Designing a nanobody against Enterococcus DhaM

The target is DhaM, the phosphoryl donor subunit of Enterococcus dihydroxyacetone kinase: MNGILLVSHSKKITDGLKEMIEEMIGTDSKASIYSLGGMEDGRLGTSATKILDGIQECKDFRNIFIFCDIGSAVLSAEVAIEMASEELLKKIMLIDAPLVEGAFTVSVQASVMNSKEDILKDILSYY

The starting nanobody is: DVQLQASGGGSVQAGGSLRLSCVASQNTSSFNFMGWYRQVPGSQRERVALILRLYTSYAGSVEGRFTISRDNAKNSIYLQMNNLKPEDSAVYYCRAINGEDYWGQGTQVTVSS

Structure prediction before any mutation:
Amino acid sequence: MNGILLVSHSKKITDGLKEMIEEMIGTDSKASIYSLGGMEDGRLGTSATKILDGIQECKDFRNIFIFCDIGSAVLSAEVAIEMASEELLKKIMLIDAPLVEGAFTVSVQASVMNSKEDILKDILSYY
Amino acid sequence: DVQLQASGGGSVQAGGSLRLSCVASQNTSSFNFMGWYRQVPGSQRERVALILRLYTSYAGSVEGRFTISRDNAKNSIYLQMNNLKPEDSAVYYCRAINGEDYWGQGTQVTVSS
Repeated sequence: MNGILLVSHSKKITDGLKEMIEEMIGTDSKASIYSLGGMEDGRLGTSATKILDGIQECKDFRNIFIFCDIGSAVLSAEVAIEMASEELLKKIMLIDAPLVEGAFTVSVQASVMNSKEDILKDILSYY
Repeated sequence: DVQLQASGGGSVQAGGSLRLSCVASQNTSSFNFMGWYRQVPGSQRERVALILRLYTSYAGSVEGRFTISRDNAKNSIYLQMNNLKPEDSAVYYCRAINGEDYWGQGTQVTVSS
């Protein structure tokens, strides 16, 4: 039960990435993939509120991993982290890795593992 | 196994300044979240300031008077506290998160009128 939160200025990018990951790991795994790119209405941009809603959907999960494409998406994710409850903060990891490669790598490990250390072991060795 | 060491507390008169420091005992360059919290006896810890990679935020009661900063090369954060008031008296704790939640043991700040 791990949340994988995909953040980009483009909803189409995160929708496509979610589809590709789910084709590889299936939809009945320990990893749940969330497409959070774009604004609430689907326009280009990022929304801290949309990201926070994704975090809240994962409130009962063991780990929440966030991946962003560029710097302004990182800022929106950080605003969402600031808005999250104090208890959720320890579950949230904003991963400093390329969106596509990082999200695939972590999703594969998170689909079968629960431990944050085990899930992130391979990504730490590459990045 | 990460240890956080908070220091820089002490006694000052109202209107004075203090600078708190918090250093991590290990090389933990991946902290996504660091911050300062404070607690008076009988109350819950309250967030005072936080610093993320690109974002900082302050409690309304200290905004404009306190400044958080970070030195990533030293794995340290600081809290510059200016124009101190008696209601700022508390034990100040630093916090760091990298998937695990770490707290320092705290440093006492006492502001007299």

The site is largely a helical surface where the target's Glu78, Glu82 and Glu86 lie among Val74, Leu75, Val79 and Leu89, beside a strand carrying Leu94. The binder's CDR2 lies along Glu78 and Glu82, its Tyr37, Arg47 and Arg95 meet Glu86, and its Phe33 and Ile97 rest on Leu89. Residues are numbered sequentially along each chain, not by an antibody scheme.

Nothing here is measured: every structure and outcome is a computed prediction. Each round mutates the baseline, the best binder so far.

1. Problem: Estimate whether L52Y+S57H improves, impairs, or maintains binding. Solution: It likely impairs binding severely. In the baseline's CDR2, Leu52 rests on the target's Glu78 and Ser57 hydrogen-bonds to its Glu82. The mutant has no reliable docked position. Two rings may crowd this stretch, though their effects cannot be separated.

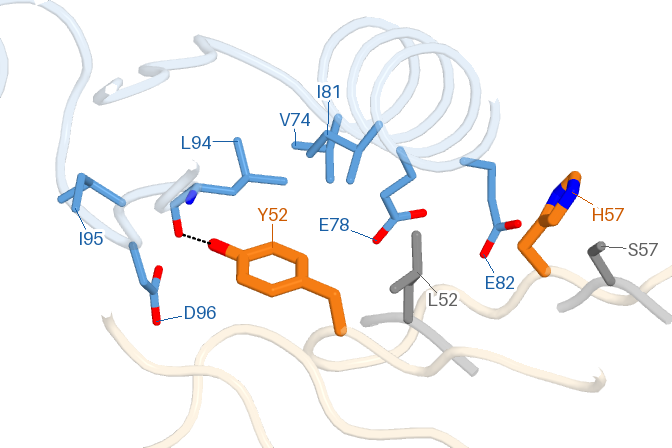
L52Y+S57H near the target's Glu78, Ile81 and Glu82, with old side chains gray, new ones orange and target residues blue. Only one of the repeated predictions is pictured each time, with dashes for its possible hydrogen bonds; the text counts only contacts that most of the models share.

2. Problem: In what direction, if any, would I97L+G99V move binding? Solution: Downward, by prediction. In CDR3, Leu97 leans on the target's Leu89 as Ile97 does. Val99 packs against the target's Lys116, which Gly99 only grazes. These contacts do not explain the loss, and the baseline stays.

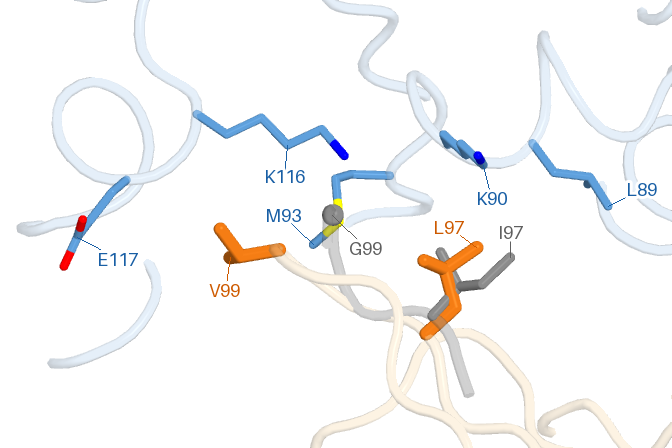
I97L+G99V beside the target's Leu89, Lys90, Met93 and Lys116.

3. Problem: Is the nanobody a worse binder after F33H+R53H+L54I? Solution: Yes, it is predicted to bind far worse. Originally, binder Phe33 covers target Leu89, Arg53 reaches target Asp96, and Leu54 sits on target Gly71, Val74 and Leu75. The mutant cannot be placed with confidence. Histidine is more polar than phenylalanine and usually lacks arginine's charge, so either replacement could contribute.

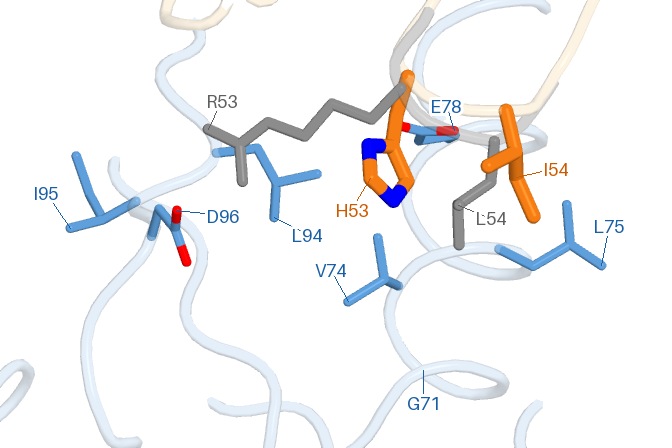
R53H and L54I, overlaid on the earlier pose, near the target's Val74, Leu75, Glu78 and Asp96.

4. Problem: Estimate the effect of R53H+R95Q on binding. Solution: It likely impairs binding greatly. The baseline's Arg53 lies against target Asp96, and its Arg95 forms a salt bridge with target Glu86. No dependable complex emerges for the mutant. Removing two positive charges from this acidic surface is a plausible cause.

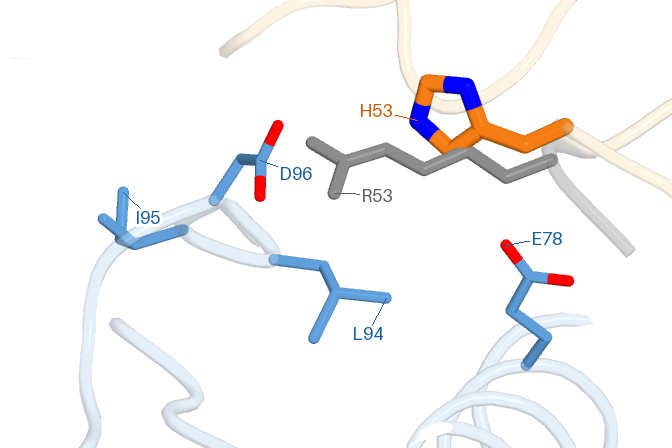
R53H on the earlier pose, with the target's Glu78, Leu94 and Asp96.

5. Problem: Which way, if any, would N32A+R95W+D101F move binding? Solution: Sharply downward, in the model. Alanine lacks the amide with which CDR1's Asn32 can bond to the backbone of target Leu94, and tryptophan cannot replace Arg95's salt bridge to target Glu86. Binder Asp101 only brushes target Lys90. The mutant's placement is uncertain, and no single mutation can be blamed.

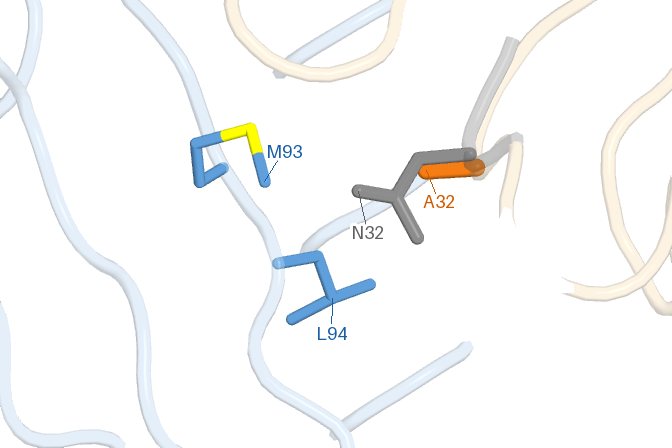
N32A on the earlier pose, beside the target's Met93 and Leu94.

6. Problem: Does G99I make a worse binder than the baseline? Solution: No, it is predicted to bind better. Where glycine hardly reaches the target, Ile99 packs against Lys116 and Glu117 and makes a backbone hydrogen bond to Lys116. The binder's Asp101 also settles onto target Lys90. Isoleucine probably covers the hydrocarbon stems of those charged side chains. Round 2's loss may therefore reflect valine's shorter reach or the accompanying I97L. G99I joins the baseline.

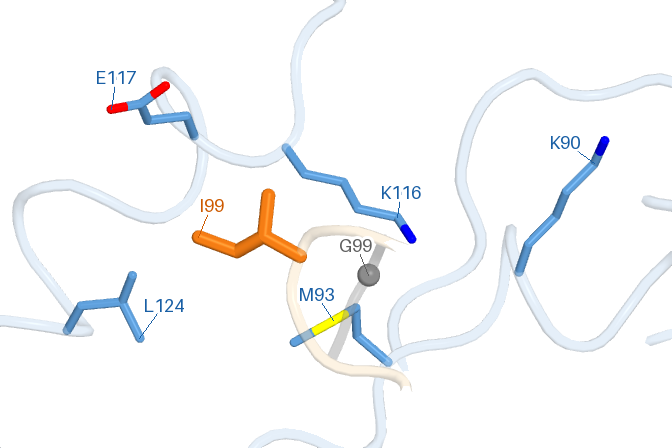
G99I among the target's Lys90, Met93, Lys116, Glu117 and Leu124.

7. Problem: Estimate whether L50G improves, impairs, or maintains binding. Solution: It likely impairs binding severely. The binder's Leu50 presses against target Glu82, and with glycine there the docking becomes unreliable. Losing the side chain may leave a cavity and loosen the base of CDR2.

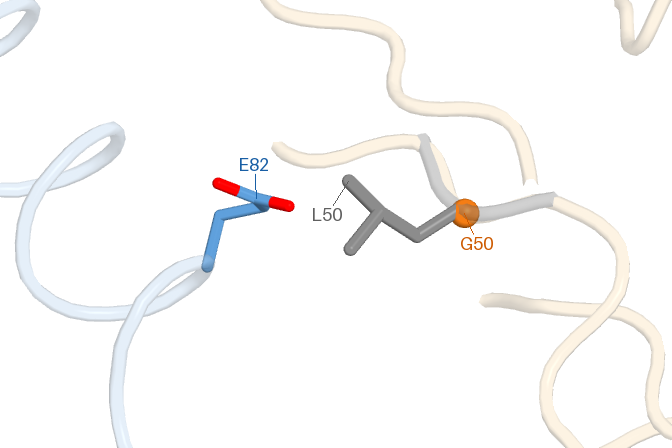
L50G on the earlier pose, opposite the target's Glu82.

8. Problem: In what direction, if any, would L52H+R53V+L54H move binding? Solution: Far downward, by prediction. The baseline's Leu52 touches target Glu78, Arg53 pairs with target Asp96, and Leu54 covers target Val74 and Leu75. The mutant finds no convincing fit, perhaps because it gives up a salt bridge and two nonpolar side chains at once.

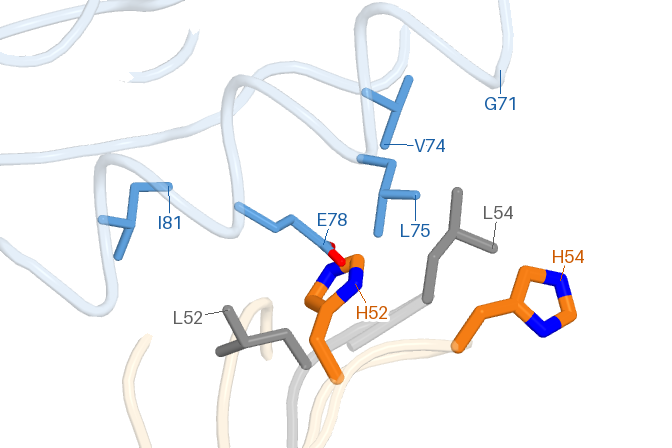
L52H and L54H on the earlier pose, near the target's Val74, Leu75, Glu78 and Ile81.

9. Problem: Is the nanobody a worse binder after T28I? Solution: No, predicted binding is about the same. Neither threonine nor isoleucine at this CDR1 position holds a lasting contact with the target, so the added hydrophobic surface presumably goes unused. Binder Asp101 slips off target Lys90 without evident cost. The baseline keeps Thr28.

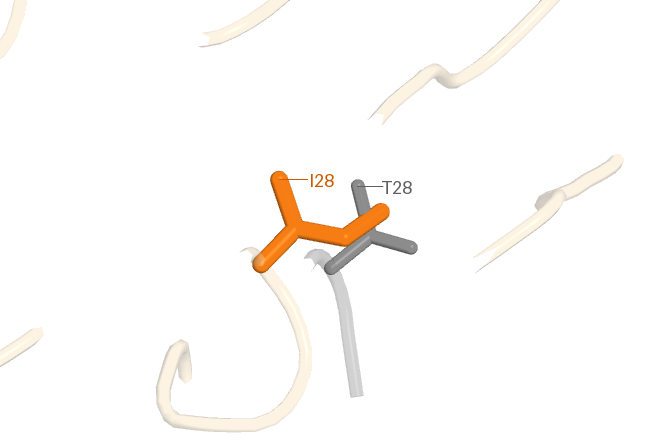
T28I, with no target residue near enough to draw.

10. Problem: Estimate the effect of L50W+S57Y on binding. Solution: It likely impairs binding heavily. The binder's Leu50 and Ser57 both meet target Glu82, the serine through a hydrogen bond. With two large aromatics in their place, no trustworthy pose remains. Crowding around that glutamate would fit both this round and round 1.

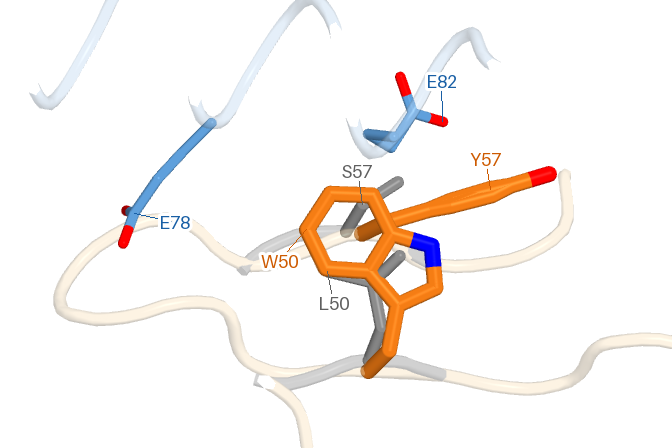
L50W+S57Y on the earlier pose, by the target's Glu78 and Glu82.

11. Problem: Which way, if any, would Y55R move binding? Solution: Predicted binding stays put. Like tyrosine, CDR2's Arg55 lies across target Leu75, Glu78, Val79 and Glu82, and it adds a salt bridge to Glu82. Binder Leu52 gains contact with target Ile81 and Glu82. However, binder Leu50 leaves Glu82, Ser57 loses its hydrogen bond there, and Ile99 loses its bond to target Lys116. Gains and losses seem to cancel, and Tyr55 stays.

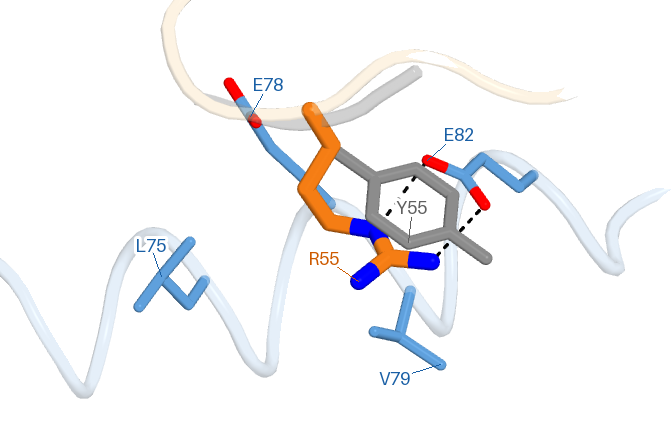
Y55R against the target's Leu75, Glu78, Val79 and Glu82.

12. Problem: Does D101N make a worse binder than the baseline? Solution: Yes, it is predicted to bind much worse. CDR3's Asp101 lies against target Lys90, and the similarly sized but neutral asparagine leaves no credible pose. The charge may attract the lysine or help organize the loop. Contact alone does not explain the result, since round 9 loses it harmlessly.

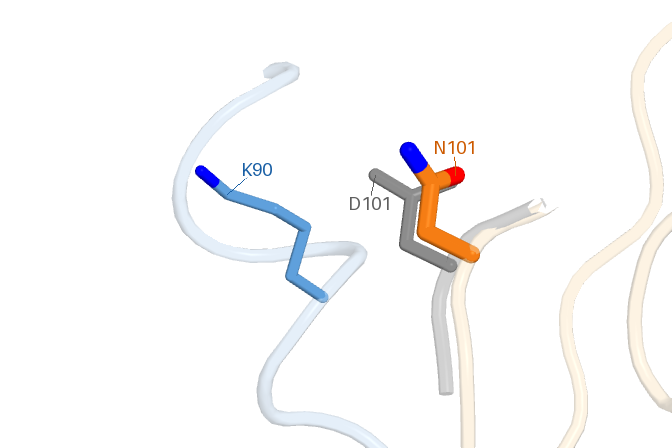
D101N beside the target's Lys90.

13. Problem: Estimate whether N32D improves, impairs, or maintains binding. Solution: It likely impairs binding. The binder's Asn32 hydrogen-bonds to the backbone of target Leu94, whereas Asp32 keeps no stable contact and the nanobody docks differently. Aspartate's side chain cannot donate a hydrogen bond, and its charge probably suits this acidic target poorly.

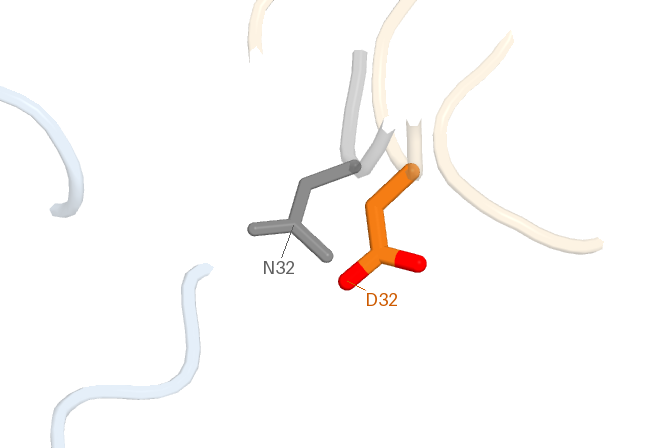
N32D, with the old binder overlaid on the new pose and no target residue within drawing range.

14. Problem: In what direction, if any, would L54I+Y55H move binding? Solution: Upward, by prediction. Binder Ile54 keeps leucine's packing on target Val74 and Leu75. His55 keeps tyrosine's footprint and adds a hydrogen bond to target Glu82, while both positions retain backbone bonds to target Glu78. The new bond or a snugger isoleucine could account for the gain. Both mutations enter the baseline, which also suggests that L54I is not the main trouble in round 3.

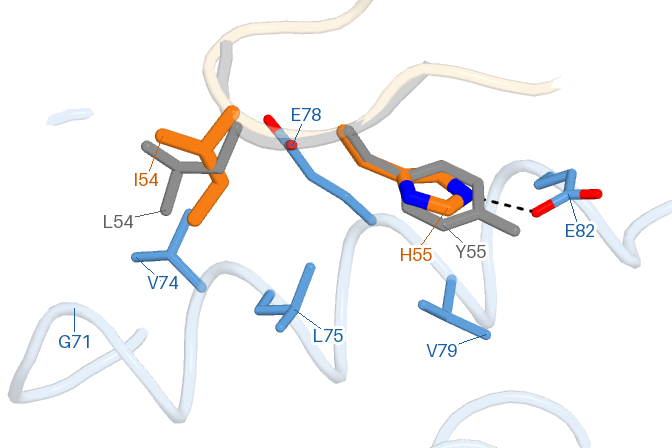
L54I+Y55H along the target's Val74, Leu75, Glu78, Val79 and Glu82.

15. Problem: Is the nanobody a worse binder after L52K+I54M+H55M? Solution: Yes, it is predicted to bind far worse. The baseline's Leu52, Ile54 and His55 line the target helix from Val74 to Glu82, and the mutant has no well-defined pose. Although lysine might seem a match for target Glu78, three long, flexible side chains may hold the loop's shape poorly.

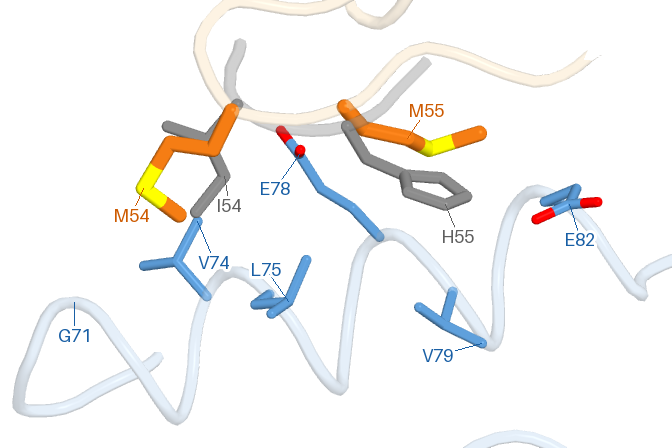
I54M and H55M on the earlier pose, along the target's Val74, Leu75, Glu78 and Glu82.

16. Problem: Estimate the effect of N32Q+H55L+T56I on binding. Solution: It likely improves binding. Binder Gln32 keeps the bond to target Leu94's backbone, adds one to Ile92's and packs on Met93. Leu55 gives up histidine's bond to target Glu82 but covers the same patch, including Leu75 and Val79. Binder position 56 makes no persistent contact before or after. Longer reach at 32 and nonpolar packing at 55 may both help, though neither is tested alone. All three mutations are kept.

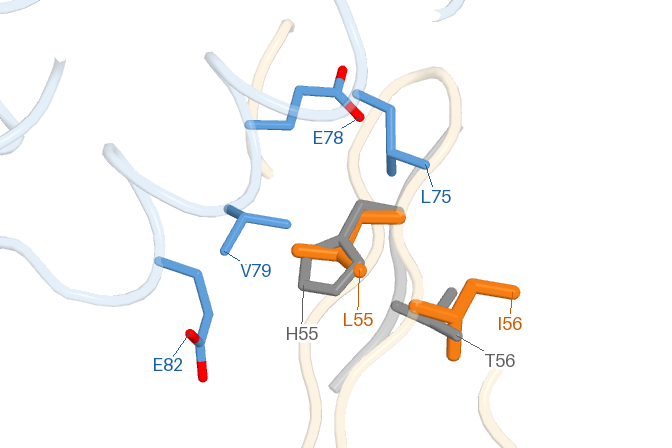
H55L and T56I near the target's Leu75, Glu78, Val79 and Glu82.

The best design carries N32Q+L54I+Y55L+T56I+G99I and is predicted, with a confidently modelled interface, to bind far better than the start: DVQLQASGGGSVQAGGSLRLSCVASQNTSSFQFMGWYRQVPGSQRERVALILRILISYAGSVEGRFTISRDNAKNSIYLQMNNLKPEDSAVYYCRAINIEDYWGQGTQVTVSS

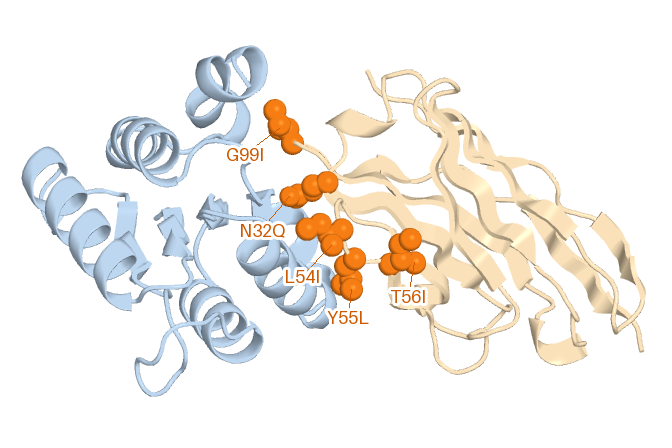
The final complex, with the target pale blue, the binder pale orange and side chains that differ from the start as orange spheres.

What does this target want from a binder? The predictions favor a CDR2 fitted closely to its helix, with backbone hydrogen bonds from binder positions 53 to 55 to target Glu78. They favor leucines at 50 and 52, a small serine at 57 bonding to target Glu82, and a branched nonpolar residue at 54 over target Val74 and Leu75. Position 55 accepts varied side chains that cover target Leu75 and Val79, and a salt bridge there brings no net gain.

Elsewhere, the favored binder keeps Arg53, meets target Glu86 with Tyr37, Arg47 and Arg95, and covers target Leu89 with Phe33 and Ile97, though none of these is tested singly. It offers a neutral amide at 32 to the target's strand, isoleucine at 99 to target Lys116 and Glu117, and aspartate at 101 near target Lys90.

The predictions argue against glycine at 50, aspartate at 32 and asparagine at 101. With less certainty, because those mutations come in groups, they also disfavor bulky rings at 50, 52 or 57 and the removal of Arg53 or Arg95.